Substitutions in a nanobody against a ClpX-type ZB domain-containing protein

Target, a ClpX-type ZB domain-containing protein from the Terrabacteria group: MTGEDLKCSFCNKQQAQVKKLIKGLEANICDECINHFTVSVERPMKIFDGYKSKCSFCGRTQRNENDIFYEKNGVYICYECLDLCRQILE

Starting nanobody (VHH), numbered sequentially along the chain: QVQLQESGGGLVQAGGSLRLSCAASGSTVEDNRMTWYRQAPGKQREWVATMYPFYLTTYASSVEGRFTLSRDNAKNTVYLQMNSLKPEDTAVYYCNLYKSGRDYWGQGTQVTVSS

Structure prediction before any mutation:
């Protein structure tokens, strides 16, 4: 109930260990992971999986092969959610 | 023009639950930043939780893990589910809509948590 909701889903750091924790529908992302995904330019990415992967934050599926999702440990964040997370941090 | 109406407050024993509602008119909850604040007698208004577009939420550390934001776009309403309530959660809870540099406030709903 409490401990699982207080961690970043990508790096497992606790709320007290990070500056900001943003919660989505099924996952959480911290400021450090937001920055990591923002600056990673050579990250291997799964571009299209036939509507199987859903954004863990807003629930949408990829629309086409150019619709970028970021993934770590089975947790997904779409480009739109990541962009909003960046705006929330600024 | 923008109007907010809070409801769902009341008296509850410690450990109990309440769900607060904030119904909006004149603007949509889905498109705007929606925030709950609370104010206990003699204290400054305290930020509780914020919902951003795309269901993204942030919470004050004092309520994280116990309180959950949600919304119903068809009813244009934001909810604050409050679980594991403590006497220190006693306050008037205010809903806020932020749009275009302006804050809109409801009149508040009283939450009282007894031992």
């Amino acid at each position: 109930m409490t401990g699982e909701d207080l961690k970043c889903s990508f790096c497992n750091k606790q709320q007290a260990q990070v500056k900001k924790l943003i919660k989505g529908l099924e996952a959480n992302i911290c400021d450090e992971c937001i920055n990591h995904f923002t600056v990673s330019v050579e990250r291997p990415m799964k571009i299209f999986d036939g509507y199987k992967s859903k954004c863990s934050f807003c629930g949408r599926t990829q629309r086409n092969e150019n619709d970028i999702f970021y993934e770590k440990n089975g947790v997904y964040i779409c480009y739109e959610c990541l962009d909003l997370c960046r705006q929330i941090l600024e | 023009q923008v109007q907010l109406q809070e409801s769902g407050g009341g008296l509850v024993q410690a450990g109990g639950s309440l769900r607060l509602s904030c119904a909006a008119s004149g603007s949509t909850v889905e498109d705007n930043r929606m925030t709950w604040y609370r104010q206990a007698p003699g204290k400054q208004r305290e930020w509780v939780a914020t919902m951003y577009p795309f269901y993204l939420t942030t919470y004050a550390s004092s309520v994280e893990g116990r309180f959950t934001l949600s919304r119903d776009n068809a009813k244009n309403t934001v909810y604050l589910q409050m679980n594991s309530l403590k006497p220190e959660d006693t306050a008037v809870y205010y809903c806020n809509l932020y749009k275009s540099g302006r804050d809109y406030w409801g009149q508040g709903t009283q939450v009282t948590v007894s031992s």

All structures and outcomes here are computed predictions, and no binding has been measured.

Trial 1. Y59→E, in the binder's CDR2, increases predicted affinity. The starting design has no reliable placement on the target, so there are no tyrosine contacts to compare, but E59 forms a salt bridge with target K23. Pairing a carboxylate with this strand lysine plausibly helps fix the binder's position. The variant becomes the running best.

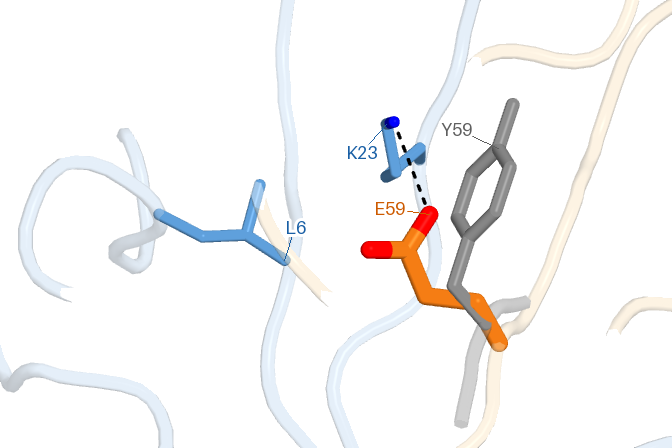
Y59→E with target L6 and K23, showing the old side chain in gray, the new one in orange and target residues in blue. Only one of the repeated predictions is pictured each time, with dashes for its possible hydrogen bonds; the text counts only contacts that most of the models share.

Trial 2. With Y52→V in CDR2, predicted affinity decreases sharply. Binder Y52 rests against I88 on a target helix, whereas the valine variant cannot be placed with confidence. Valine is hydrophobic but probably too short to cover the same surface. Y52 stays.

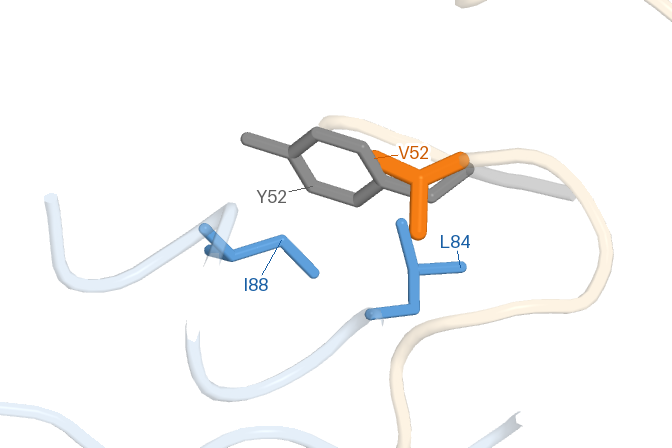
Y52→V laid onto the earlier design's pose, with target L84 and I88.

Trial 3. Y52→F decreases predicted affinity. Phenylalanine keeps the ring that could meet target I88, yet the pose becomes uncertain. The loss is milder than with valine, suggesting that both ring and hydroxyl matter, although the I88 contact does not explain the hydroxyl's role. The running best keeps tyrosine.

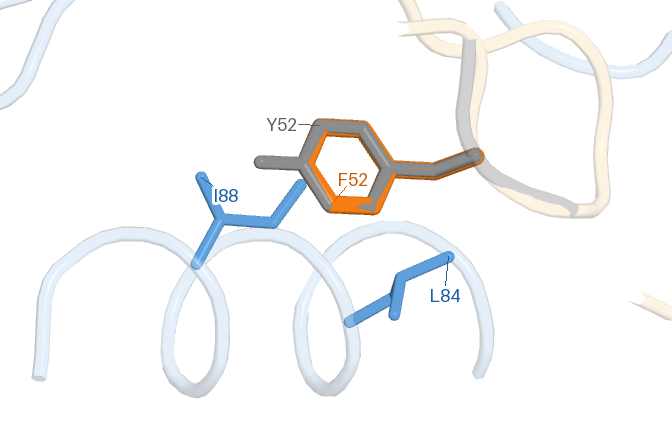
Y52→F beside target L84 and I88.

Trial 4. F54→I, also in CDR2, brings a large decrease in predicted affinity. Binder F54 lies against E80 and L84 on the target helix, and with isoleucine no dependable pose emerges. A broad, flat ring may span these neighbouring turns better than a branched aliphatic chain. F54 is retained.

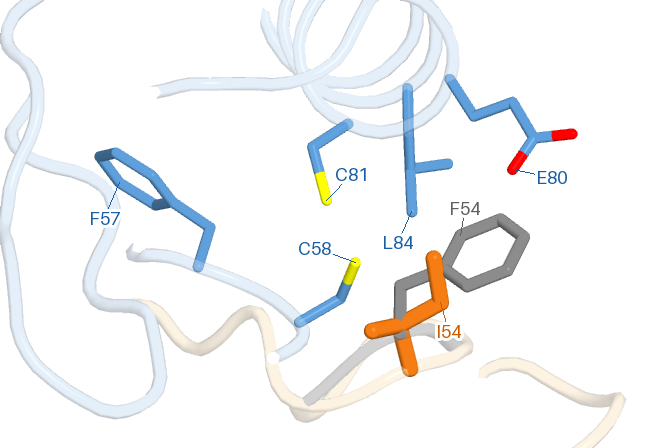
F54→I among target F57, C58, E80, C81 and L84.

Trial 5. After E59→P, predicted affinity decreases steeply. The carboxylate that paired with target K23 is gone, and the binder's placement is unclear. Proline also removes a backbone NH and restricts the chain, which may add to the cost of losing the charge. E59 stays.

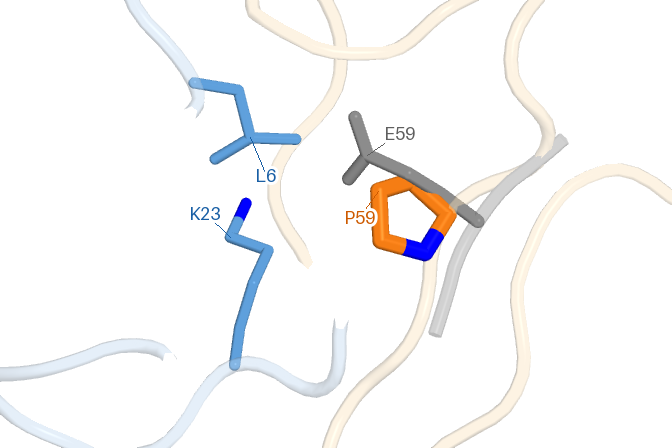
E59→P superimposed on the earlier design's pose, with target L6 and K23.

Trial 6. Y55→D in CDR2 greatly decreases predicted affinity. Binder Y55 leans on target L25, while the aspartate variant has no trustworthy pose. One possible reason is the cost of stripping water from a charged group beside a nonpolar patch, though this trial cannot separate that from loss of the ring. The substitution is dropped.

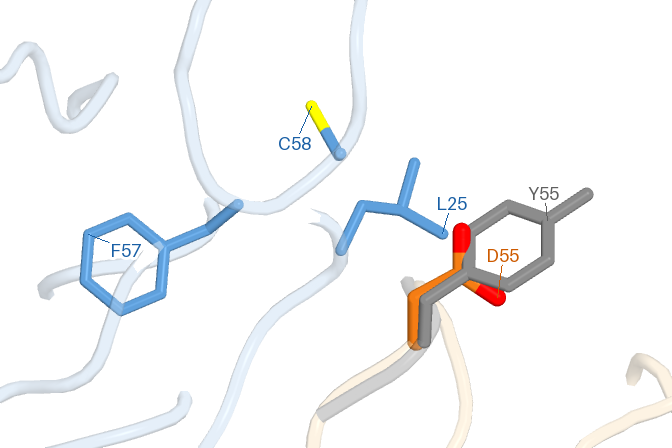
Y55→D laid onto the earlier design's pose, with target L25, F57 and C58.

Trial 7. T58→A in CDR2 produces a large decrease in predicted affinity. Binder T58 sits against I22 on the target strand, and the alanine variant cannot be positioned reliably. Alanine lacks both the hydroxyl and the branching methyl of threonine, and either could matter to the fit. T58 remains.

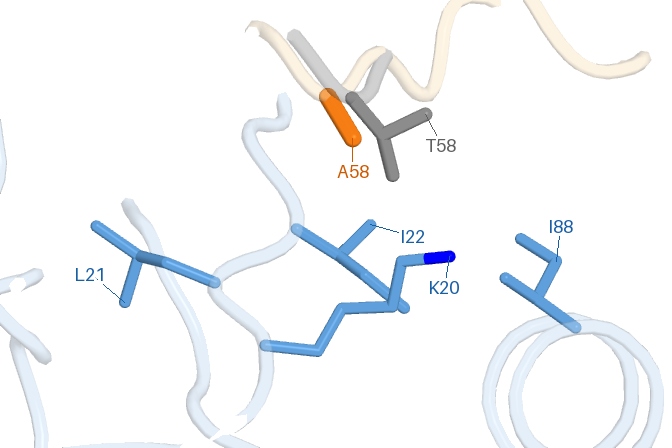
T58→A with target K20, L21, I22 and I88.

Trial 8. With T58→S, predicted affinity decreases. The packing against target I22 gives way to glancing contact with target K20 and L21, and binder L56 loses its contact with target I88. Serine keeps the hydroxyl, so threonine's methyl appears to help seat this stretch of the binder. The running best is unchanged.

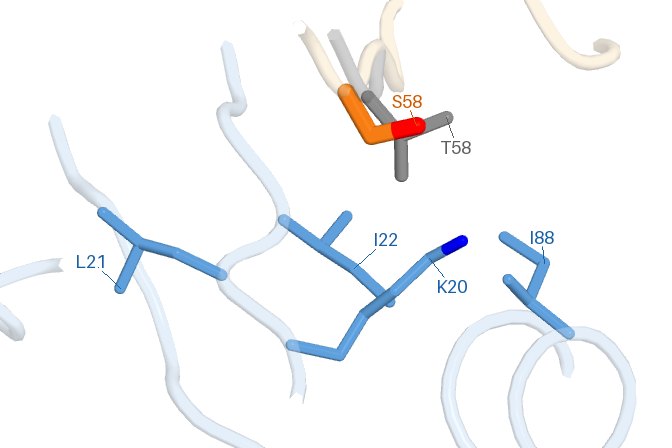
T58→S near target K20, L21, I22 and I88.

Trial 9. L56→F in CDR2 decreases predicted affinity substantially. Binder L56 nestles among target I22, F57, L84 and I88, a hydrophobic cluster joining strand, loop and helix. The phenylalanine variant lacks a convincing pose, perhaps because its rigid ring is too large for this space. L56 is kept.

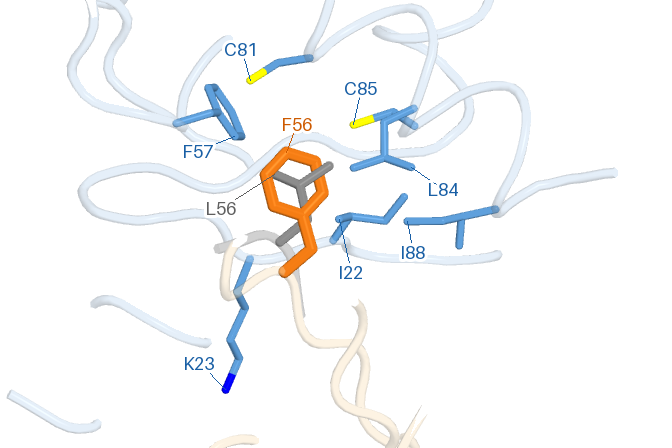
L56→F among target I22, K23, F57, C81, L84, C85 and I88.

Trial 10. L56→D causes a steep decrease in predicted affinity. Leucine's hydrophobic contacts give way to an uncertain placement. Aspartate branches like leucine, but burying its charge among the target's nonpolar side chains is likely to be costly. Leucine stays.

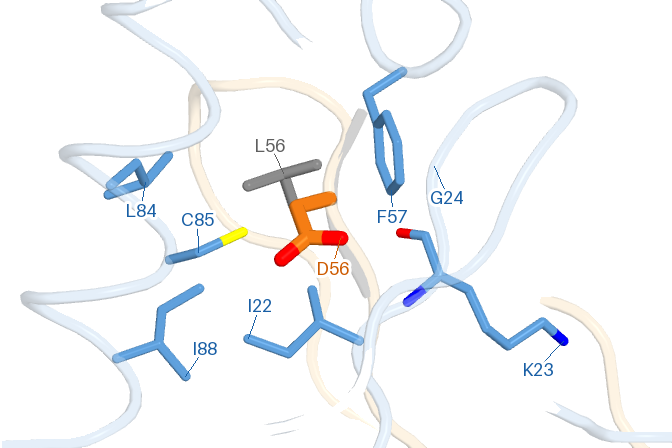
L56→D laid onto the earlier design's pose, with target I22, K23, G24, F57, L84, C85 and I88.

Trial 11. Y55→F leaves predicted affinity essentially unchanged. Binder F55 rests on target L25 just as the tyrosine does, so the hydroxyl seems to contribute little here. This contrasts with binder position 52, where the same exchange carries a cost. The running best keeps Y55.

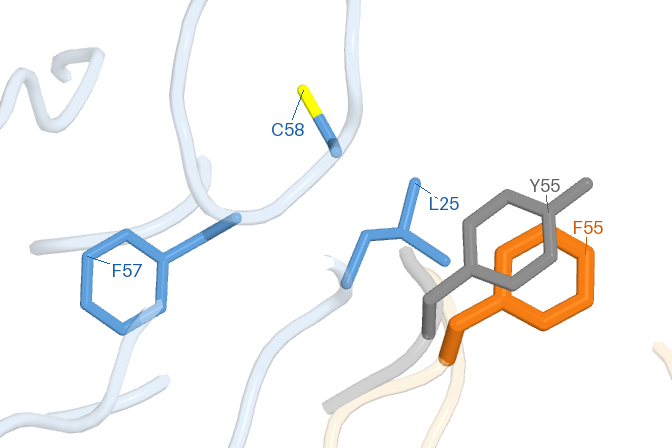
Y55→F beside target L25, F57 and C58.

Trial 12. T58→V gives a decrease in predicted affinity. Valine has nearly the shape of the threonine that meets target I22, but the pose is no longer secure. Together with the serine result, this suggests that methyl and hydroxyl both count, though the contacts reveal no partner for the hydroxyl. T58 stays.

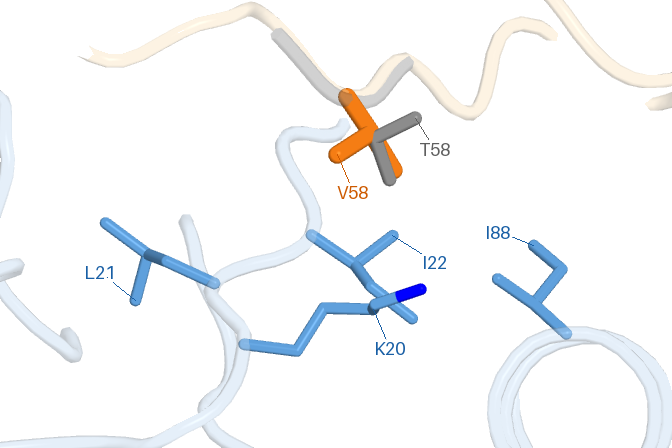
T58→V with target K20, L21, I22 and I88.

Trial 13. On making Y52→S, predicted affinity decreases greatly. Tyrosine reaches target I88, while the serine variant has no well-defined position. A hydroxyl on a short side chain seems no substitute for the ring, and both nonaromatic replacements fare worse than phenylalanine. Y52 is retained.

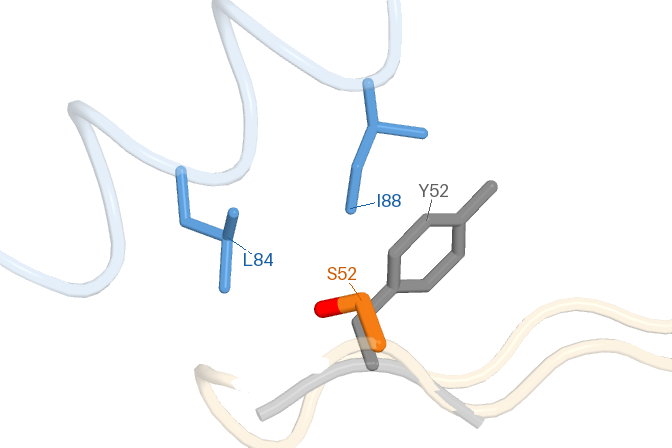
Y52→S superimposed on the earlier design's pose, with target L84 and I88.

Trial 14. L56→I decreases predicted affinity. Isoleucine still meets target F57 and L84 but loses target I22 and I88, and binder P53 and F54 both lose their packing against target L84. Since the volume is the same, moving the branch nearer the backbone probably alters the fit and shifts the neighbouring loop residues. L56 remains.

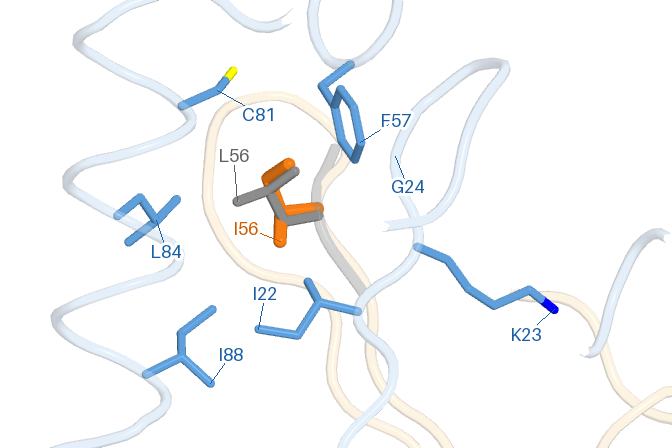
L56→I among target I22, K23, G24, F57, C81, L84 and I88.

Trial 15. With E59→I, predicted affinity decreases. Isoleucine cannot form the salt bridge with target K23, and the placement becomes doubtful. Tyrosine, proline and isoleucine all leave the pose uncertain, which points to the carboxylate as the useful feature. E59 is kept.

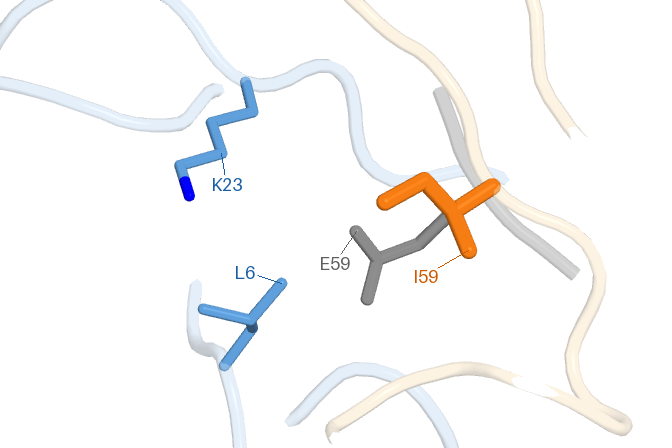
E59→I near target L6 and K23.

Trial 16. P53→G in CDR2 leads to a large decrease in predicted affinity. Binder P53 presses against target L84, and the glycine variant yields no reliable complex. Glycine removes that nonpolar surface and frees the backbone, so the loop may also hold its flanking aromatic residues less firmly. Proline stays.

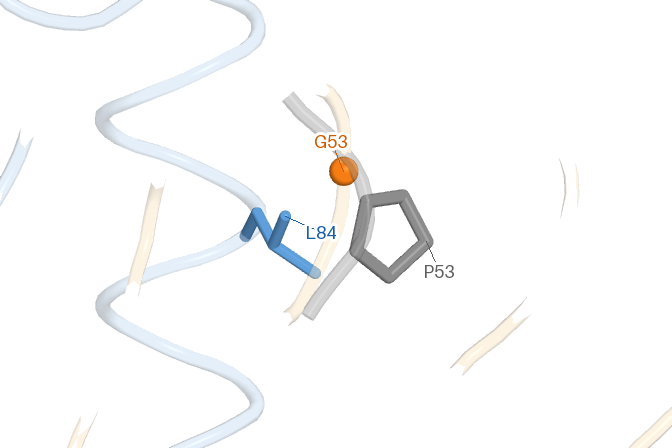
P53→G beside target L84.

Trial 17. T58→W sharply decreases predicted affinity. Threonine's contact with target I22 gives way to an unresolved pose, probably because the indole is too bulky to lie against the strand here. Smaller, similar-sized and larger replacements all fall short of T58, which is retained.

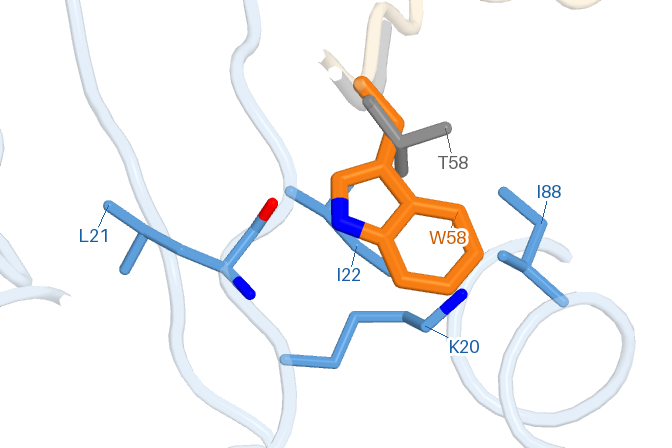
T58→W laid onto the earlier design's pose, with target K20, L21, I22 and I88.

Trial 18. With T57→W in CDR2, predicted affinity increases greatly. Binder T57 makes a backbone-to-backbone hydrogen bond with target K23, and W57 keeps this bond while adding packing against the same residue. An indole face suits the long aliphatic stem of lysine, which likely accounts for the gain. The running best now carries Y59→E + T57→W.

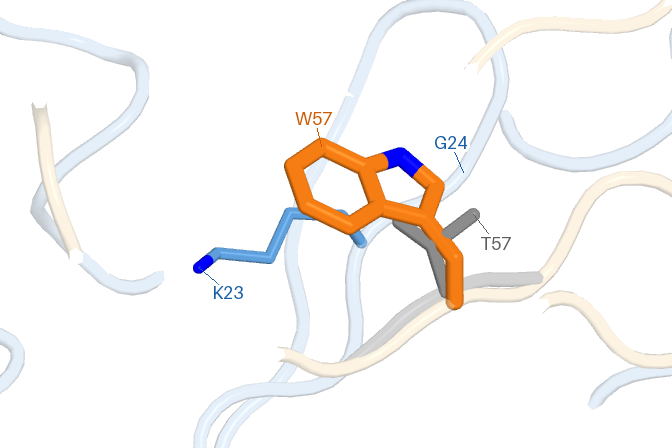
T57→W beside target K23 and G24.

Trial 19. Y55→G increases predicted affinity. In the running best, binder Y55 contacts target L25 and C58, whereas G55 only brushes target K23 and G24. Binder L56 also loses its contact with target I88, so the contacts do not explain the gain. Glycine may permit a more relaxed turn without introducing aspartate's charge, although aspartate was tried before W57 was present. The substitution is carried forward.

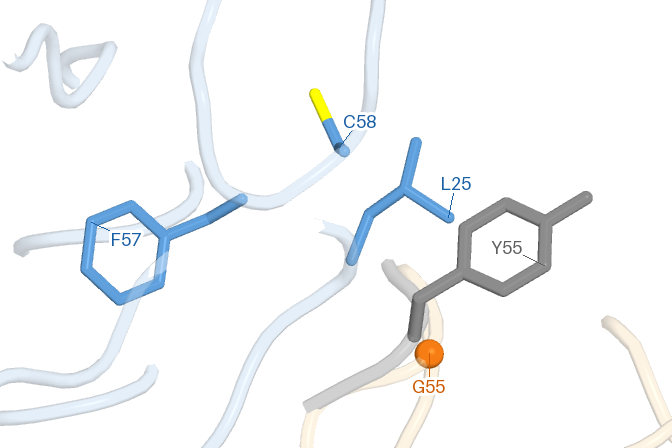
Y55→G with target L25, F57 and C58.

The overall best design carries Y55→G + T57→W + Y59→E. Its predicted affinity is much higher than that of the start, and its interface is modelled with moderate confidence.

Final sequence: QVQLQESGGGLVQAGGSLRLSCAASGSTVEDNRMTWYRQAPGKQREWVATMYPFGLWTEASSVEGRFTLSRDNAKNTVYLQMNSLKPEDTAVYYCNLYKSGRDYWGQGTQVTVSS

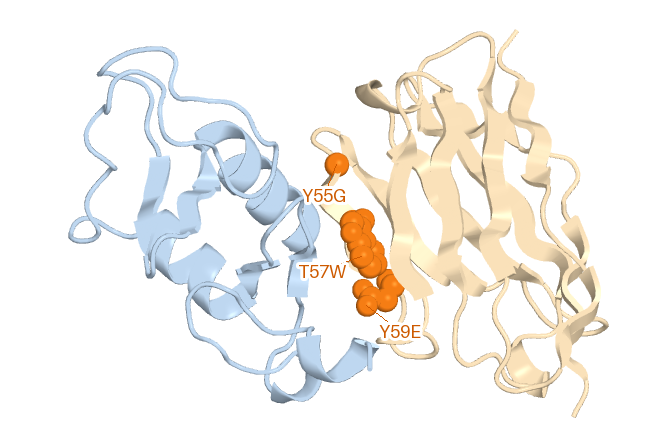
The whole final complex, with the target in pale blue, the binder in pale orange and the side chains that differ from the start as orange spheres.

The predictions favor a binder whose CDR2 engages both the target's strand and its nearby helix. Along the strand, target K23 takes a salt bridge from an acidic residue at binder position 59, plus a backbone hydrogen bond and aromatic packing from tryptophan at 57. Between them, a compact threonine at 58 fits against target K20 and I22. The final model also has hydrogen bonds from binder E59 and framework E64 to target Q15, and a backbone hydrogen bond linking binder G65 to target T2, though no trial tests these framework positions.

Toward the helix, the predictions favor closely fitted nonpolar surfaces: binder Y52 on target I88, binder P53 on target L84, and the ring of binder F54 across target E80, C81 and L84. Binder position 56 suits leucine, which in the final model sits among target I22, F57, C81 and L84. Position 55 needs no side chain, at least alongside W57. In the binder, the predictions argue against removing the rings at 52, 53 or 54, dropping the hydroxyl at 52 or 58, placing aspartate at 55 or 56, changing the size or branching at 56 or 58, and giving up the negative charge at 59.